# Pairing a minibinder with a strand of a bacterial acyltransferase

A tyrosine, the site's only aromatic residue, sits near the N-terminus of the target, a bacterial acyltransferase. A 70-residue minibinder lays its fourth strand along the stretch just beyond it. All structures and binding effects here are computed, so however plausible, they remain unmeasured predictions.

Target sequence: MYHNSYVYGDVQVGAHTWIGPFTLLEGSGGLTIGSYCSISAGTQIYTHDSVKWALSGGAAAYAQAPVVIGDCTYIGSQSVIAKGVTIGDHVVVGACSFVNRDLPPYTIAAGTPCRVIGQVQMIDGEIQLIYHKEQP

Starting binder: GRILFTDNKGNKRELLSITPEYDPEKGKYLVQTQMNMVDPSGREWLHIRTEYFSKEDLTLENIIESIKKQ

Predicted complex (target, then binder):
Amino acid sequence: MYHNSYVYGDVQVGAHTWIGPFTLLEGSGGLTIGSYCSISAGTQIYTHDSVKWALSGGAAAYAQAPVVIGDCTYIGSQSVIAKGVTIGDHVVVGACSFVNRDLPPYTIAAGTPCRVIGQVQMIDGEIQLIYHKEQP
Amino acid sequence: GRILFTDNKGNKRELLSITPEYDPEKGKYLVQTQMNMVDPSGREWLHIRTEYFSKEDLTLENIIESIKKQ
């Protein structure tokens, strides 16, 4: 476990994964992060929220749902991952992104809320990052 | 020594640390455990778990038994 990371609940991290400083791994709803991942500094991963608890003045329970992050996936710094999200293998999430939906394997996504902006491909044995043409 | 066991799903576990903290509002200890885990396919994990135990139930045997059943 890296210095300055906060870990709660049930969290499983695969071998060779890098967890950056000032990260929050909130696993009350179950958090699994695969192997060979890079979880960059300041990233916060939640497996619960208290939205309905707060709105009900404490009458409604917290909502919990697991987060699963596959293998070989890069999560850019200062990103937030919402409860219940599944992120596949070989995914790139850009810095400062809010991931509130599932991301298929081999995608590049960024933004608040996060959108798919490209693909990860293996071409001639090399990893290539292929970005979609930006539309006005 | 090392504390090694196999859970009910066949994962082989090594207990790395146990950190209890008393919660006066609940009258119980919130116990964080950290473990190396190897699943039946041979894949390696670091597993971190928190769980409440009463003072009377806070024993190594009960902590391990609880981990085995999850």

Initially, binder Glu44, Leu46, Ile48 and Thr50 form backbone hydrogen bonds with target Ala15, Val13, Val11 and Gly9, respectively. Each mutant is compared with the parent, the best design so far. Residues belong to the binder unless marked as the target's.

## 1. L46F and H47W

On strand 4, Leu46 pairs with target Val13, while His47 hydrogen-bonds to target Asp10 and rests against target Gln12. Here the mutations keep predicted binding about steady, and the parent stays.

Phe46 retains the backbone bond. Trp47 lies against both of histidine's partners and shifts its hydrogen bond to target Gln12, apparently an even trade.

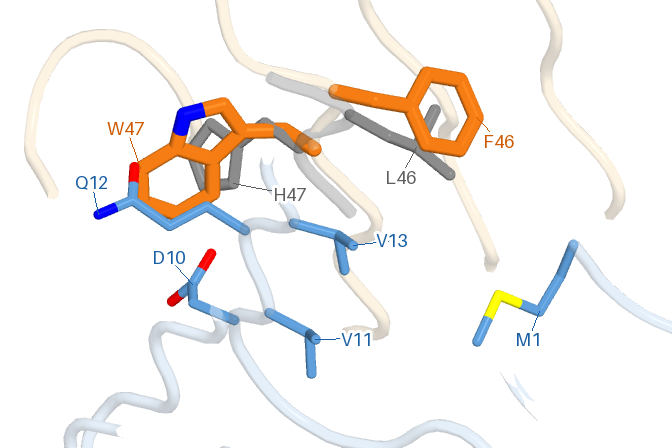
L46F and H47W near target Asp10, Gln12 and Val13, with old side chains gray, new ones orange and target residues blue. Throughout, dashed lines are the polar contacts of just the one model drawn; only those that persist from model to model count as bonds in the text.

## 2. R49S

Arg49, on strand 4, forms a salt bridge with target Asp10. For binding to the target, R49S is predicted to be inconsequential, and it is not kept.

Ser49 only grazes target Gly9. The salt bridge seems to contribute little, perhaps because water competes for both charges.

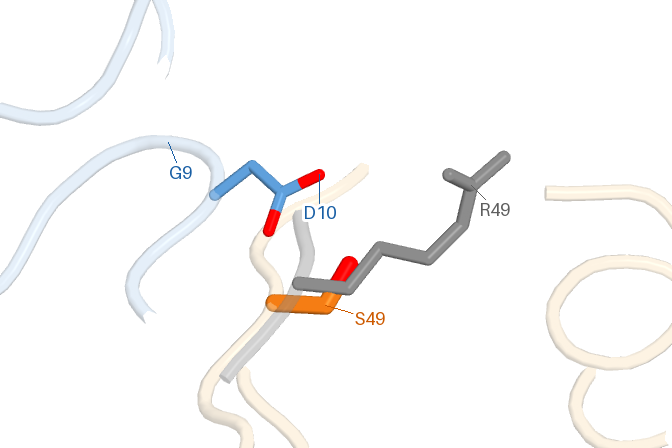
R49S beside target Gly9 and Asp10.

## 3. H47Y and R49Q

This mutant replaces both polar partners of target Asp10, the hydrogen-bonding His47 and the salt-bridging Arg49. The pair is a loss for predicted binding and is dropped.

The binder can no longer be placed reliably. Since Arg49 was dispensable in mutant 2, Tyr47 is a suspect, though glutamine need not behave like serine.

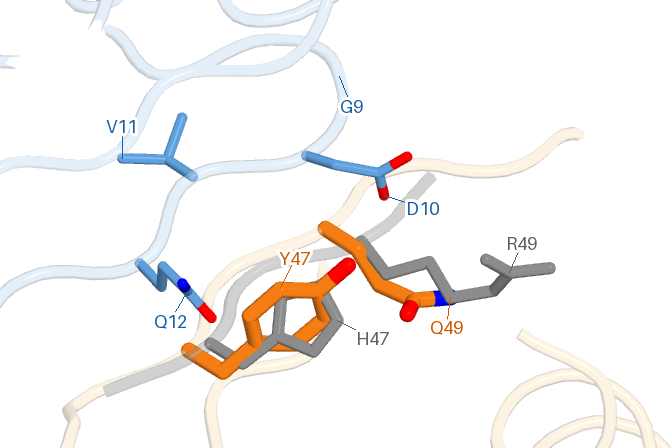
H47Y and R49Q near target Asp10 and Gln12.

## 4. R49F

Arg49 gives up its salt bridge to target Asp10 for an aromatic ring. Here R49F raises predicted binding, and the mutant becomes the parent.

Phe49 lies against target Asp10. Removing the charge with serine made little difference, so the benefit probably comes from the surface the ring covers.

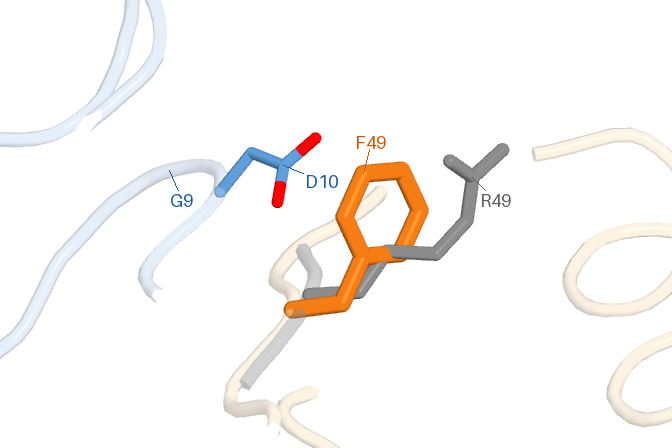
R49F beside target Gly9 and Asp10.

## 5. R43L, I48Y and T50V

Along strand 4, Arg43 bonds to target Ser35 and Asp71, and Ile48 touches target Val7. Thr50 meets target Tyr8 and adds a side-chain hydrogen bond to the backbone of target Gly9. For modelled binding, the combination is very harmful, and it is discarded.

No dependable binding geometry emerges. Leucine and valine cannot make the old side-chain bonds, and tyrosine brings a hydroxyl toward nonpolar surface. Any of these could contribute.

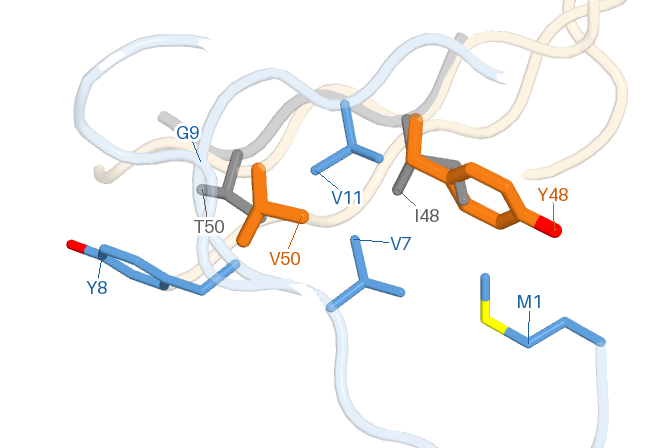
I48Y and T50V near target Val7, Tyr8, Gly9 and Val11.

## 6. Q32L and M37Q

On strand 3, Gln32 hydrogen-bonds to the backbone of target Val7, and Met37 leans on target Gln12. The pair is a gain for predicted binding, and both carry forward.

Gln37 now hydrogen-bonds to target Gln12, while Leu32 merely brushes target Val7 and Glu44 loses its backbone bond to target Ala15. The new bond between amides may outweigh those losses, but neither mutation is tested alone.

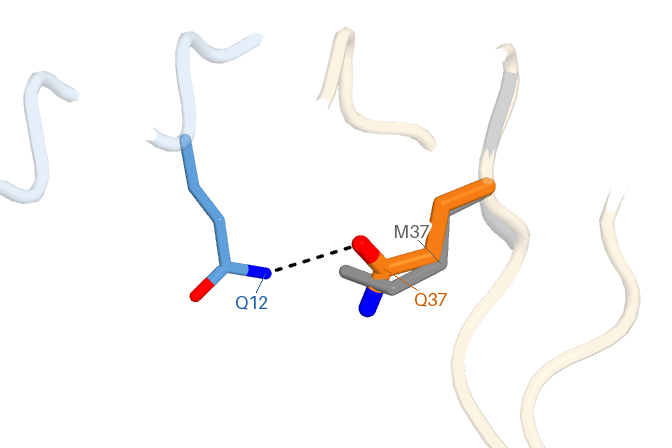
M37Q beside target Gln12.

## 7. L32W and W45I

Leu32 has only a glancing contact with target Val7, while Trp45 on strand 4 spreads over target Gln12, Val13, Gly14 and Thr32. Here the mutations sharply lower predicted binding, so the parent stands.

The binder's placement becomes uncertain. Isoleucine probably cannot cover the patch that the flat indole spans, although crowding by Trp32 is also possible.

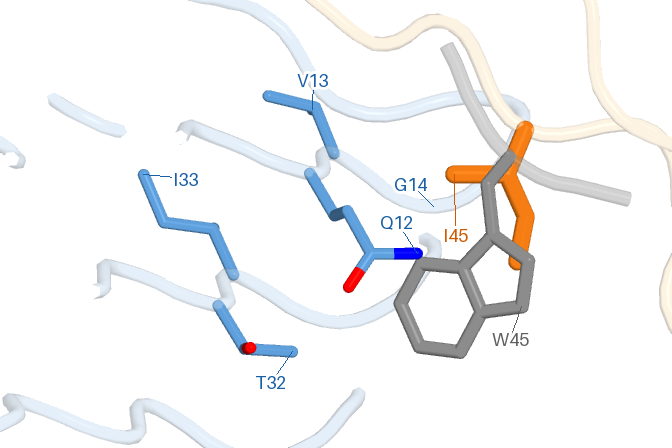
W45I, overlaid on the parent's pose, near target Gln12, Val13, Gly14 and Thr32.

## 8. E44D and L46V

Glu44 skims target Gly14 and Ala15, and Leu46 pairs with target Val13. For binding to the target, shortening both is predicted to be very harmful, and neither change is kept.

There is no trustworthy complex to inspect, and the parent's contacts do not explain the drop. Aspartate's low preference for strands is one possibility.

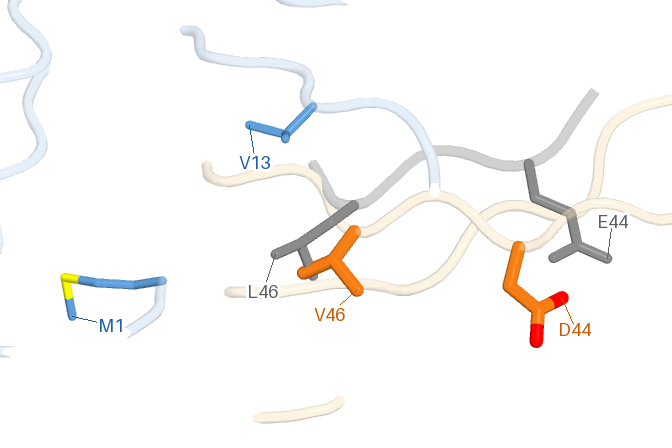
E44D and L46V, overlaid on the parent's pose, with target Met1 and Val13.

## 9. Q34V, L46E and F49I

Gln34 on strand 3 just reaches target Met1, Leu46 pairs with target Val13, and Phe49 covers target Asp10. The trio is a large loss for computed binding and is rejected.

Val34 has no lasting target contact, Glu46 keeps the backbone bond, and Ile49 only grazes target Gly9. Glu44 regains its bond to target Ala15, so strand pairing survives. Losing the ring, or placing a charge near target Val13, may account for the cost.

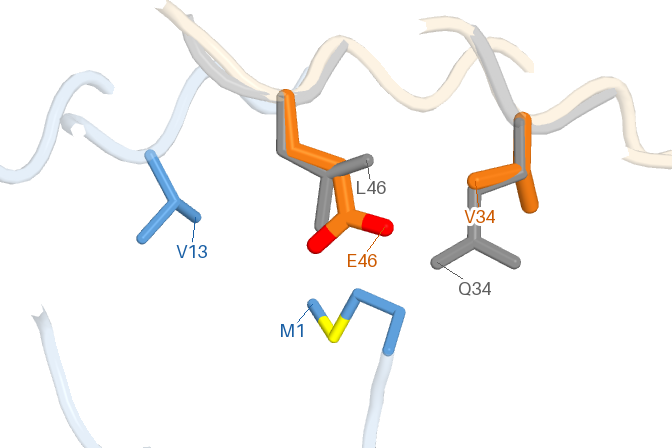
Q34V and L46E near target Met1 and Val13.

## 10. P20A and Q70L

Pro20 on strand 2 has no persistent target contact, and the terminal Gln70 lightly touches target Asp10. Here the mutations raise predicted binding, and both enter the parent.

Neither new residue holds a target contact, so the interface offers no explanation. Replacing proline restores a backbone NH and might steady the binder's own sheet.

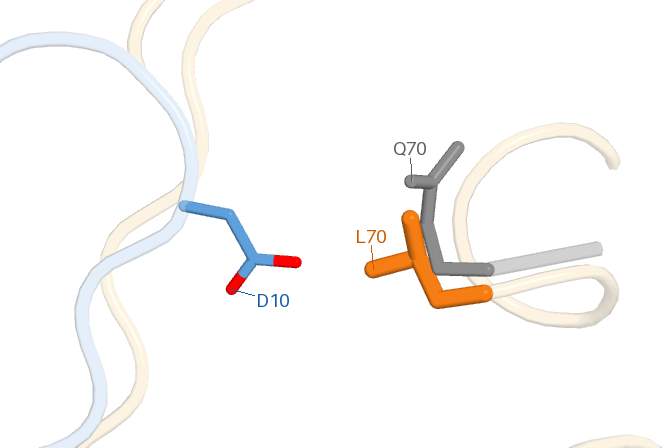
Q70L with target Asp10.

## 11. E44K, I48F and T50S

Glu44 sits loosely by target Gly14 and Ala15. Ile48 touches target Val7 and pairs with target Val11, while Thr50 engages target Tyr8 and Gly9. For predicted binding, the set is beneficial, and all three carry forward.

Lys44 restores the backbone bond to target Ala15, and Phe48 reaches across target Met1, Val7 and Val11. Ser50 keeps threonine's contacts and also nestles against target Gly9. Fuller coverage of the hydrophobic patch is a likely contributor, but the credit cannot be divided.

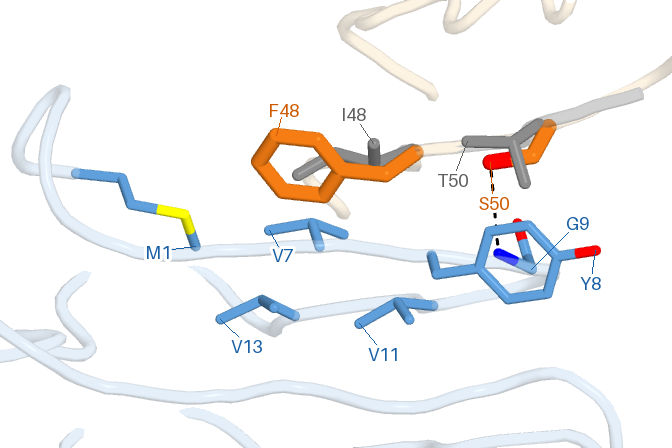
I48F and T50S near target Met1, Val7, Tyr8, Gly9 and Val11.

## 12. L46E, F48S and F49M

Leu46 pairs with target Val13, Phe48 covers the hydrophobic patch, and Phe49 rests on target Asp10. Replacing them is a large loss for predicted binding, and the parent remains.

The backbone bonds persist and Met49 still meets target Asp10, but Ser48 leaves the patch and Gln37 loses its bond to target Gln12. Strand pairing appears insufficient without nonpolar side chains around it.

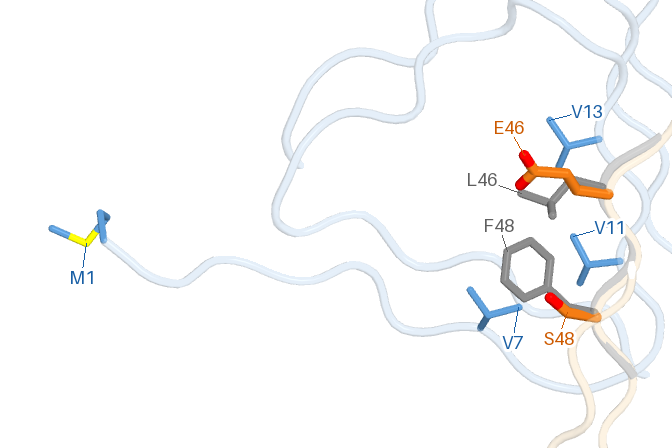
L46E and F48S near target Met1, Val7, Val11 and Val13.

## 13. Q37Y and F48S

Gln37 hydrogen-bonds to target Gln12, and Phe48 contacts target Met1, Val7 and Val11. Here the mutations lower modelled binding and are set aside.

Tyr37 keeps the hydrogen bond and adds packing, whereas Ser48 retains only its backbone bond, which points to the missing ring. The steeper fall in mutant 12 could reflect Glu46 or Met49 there, or some compensation by Tyr37 here.

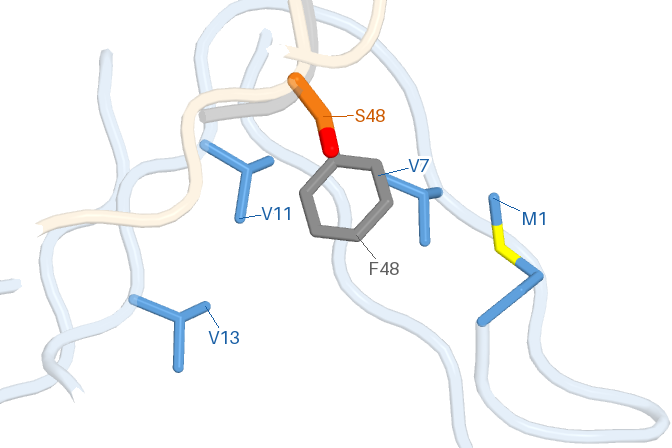
F48S near target Met1, Val7 and Val11.

## 14. L30F and F49L

Leu30 on strand 3 lies against target Tyr8, and Phe49 against target Asp10. For binding to the target, the exchange is predicted to be harmful, and it is not adopted.

Both positions keep their partners, but Ser50 loses contact with target Tyr8. Phe30 may disturb the fit around that tyrosine, or Leu49 may cover the aspartate less well than a ring.

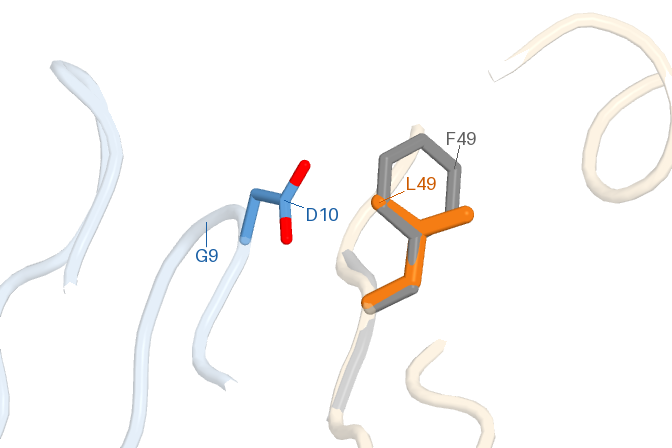
F49L beside target Gly9 and Asp10.

## 15. F48H and S50T

Phe48 occupies the hydrophobic patch, and Ser50 fits against target Tyr8 and Gly9. The pair is a large loss for predicted binding, leaving the parent unchanged.

His48 still touches target Met1 and Val7 but holds target Val11 only through the backbone. Thr50 keeps its hydrogen bonds but loses packing against target Gly9. Earlier parents tolerated threonine, so polar histidine on nonpolar surface is the likelier cause.

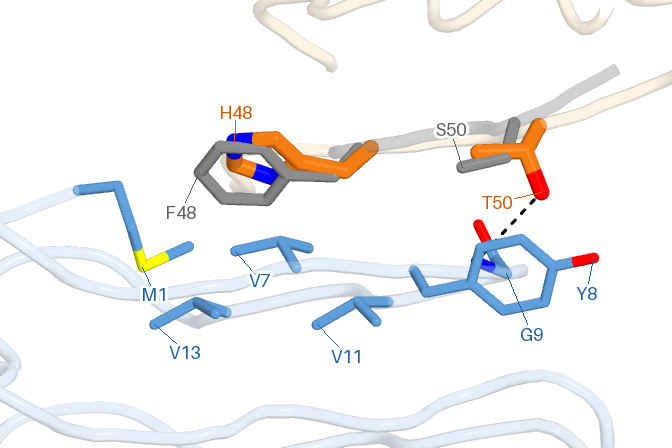
F48H and S50T near target Met1, Val7, Tyr8, Gly9 and Val11.

## 16. F48L and F49I

Phe48, over target Met1, Val7 and Val11, and Phe49, over target Asp10, both become aliphatic. Here the mutations lower predicted binding and are not kept.

Both new residues reach the same partners. His47 gains packing against target Asp10, while Ser50 loses it against target Gly9. The smaller side chains probably bury less surface than the rings.

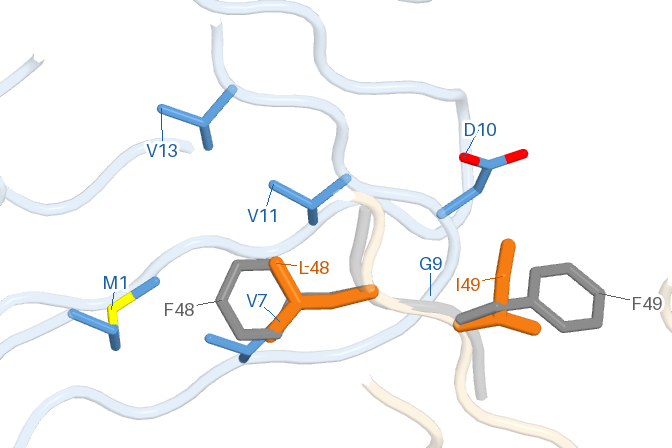
F48L and F49I near target Met1, Val7, Asp10 and Val11.

## What the target wants from a binder

The best design is mutant 11, which carries P20A, Q32L, M37Q, E44K, I48F, R49F, T50S and Q70L. It is predicted to bind far better than the starting binder, with a confidently modelled interface.

Final binder: GRILFTDNKGNKRELLSITAEYDPEKGKYLVLTQMNQVDPSGRKWLHFFSEYFSKEDLTLENIIESIKKL

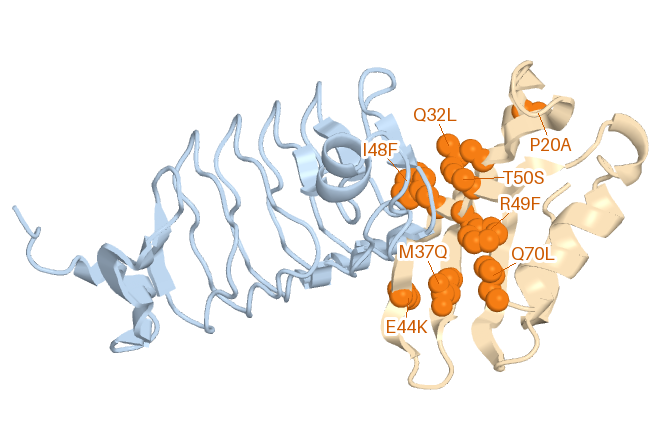
The whole final complex, with the target pale blue, the binder pale orange and side chains that differ from the start as orange spheres.

The predictions favor a binder strand whose positions 44, 46, 48 and 50 pair with the backbone of target Ala15, Val13, Val11 and Gly9. Broad aromatic side chains support it: Trp45 over target Gln12 to Gly14 and Thr32, Phe48 over target Met1, Val7 and Val11, and Phe49 against target Asp10. Only the benefit of Phe49 is isolated by a single mutation.

Around these, the favored design keeps leucine at 46, Leu30 against target Tyr8, and a small hydroxyl side chain at 50 for target Gly9. Its other polar links join Gln37 to target Gln12, His47 to target Asp10, and Arg43 to target Asp71.

The predictions disfavor mutants with polar residues at 48, aliphatic replacements for the rings at 45, 48 and 49, or glutamate or valine at 46. These warnings all come from combined mutations, so each is provisional for any one position.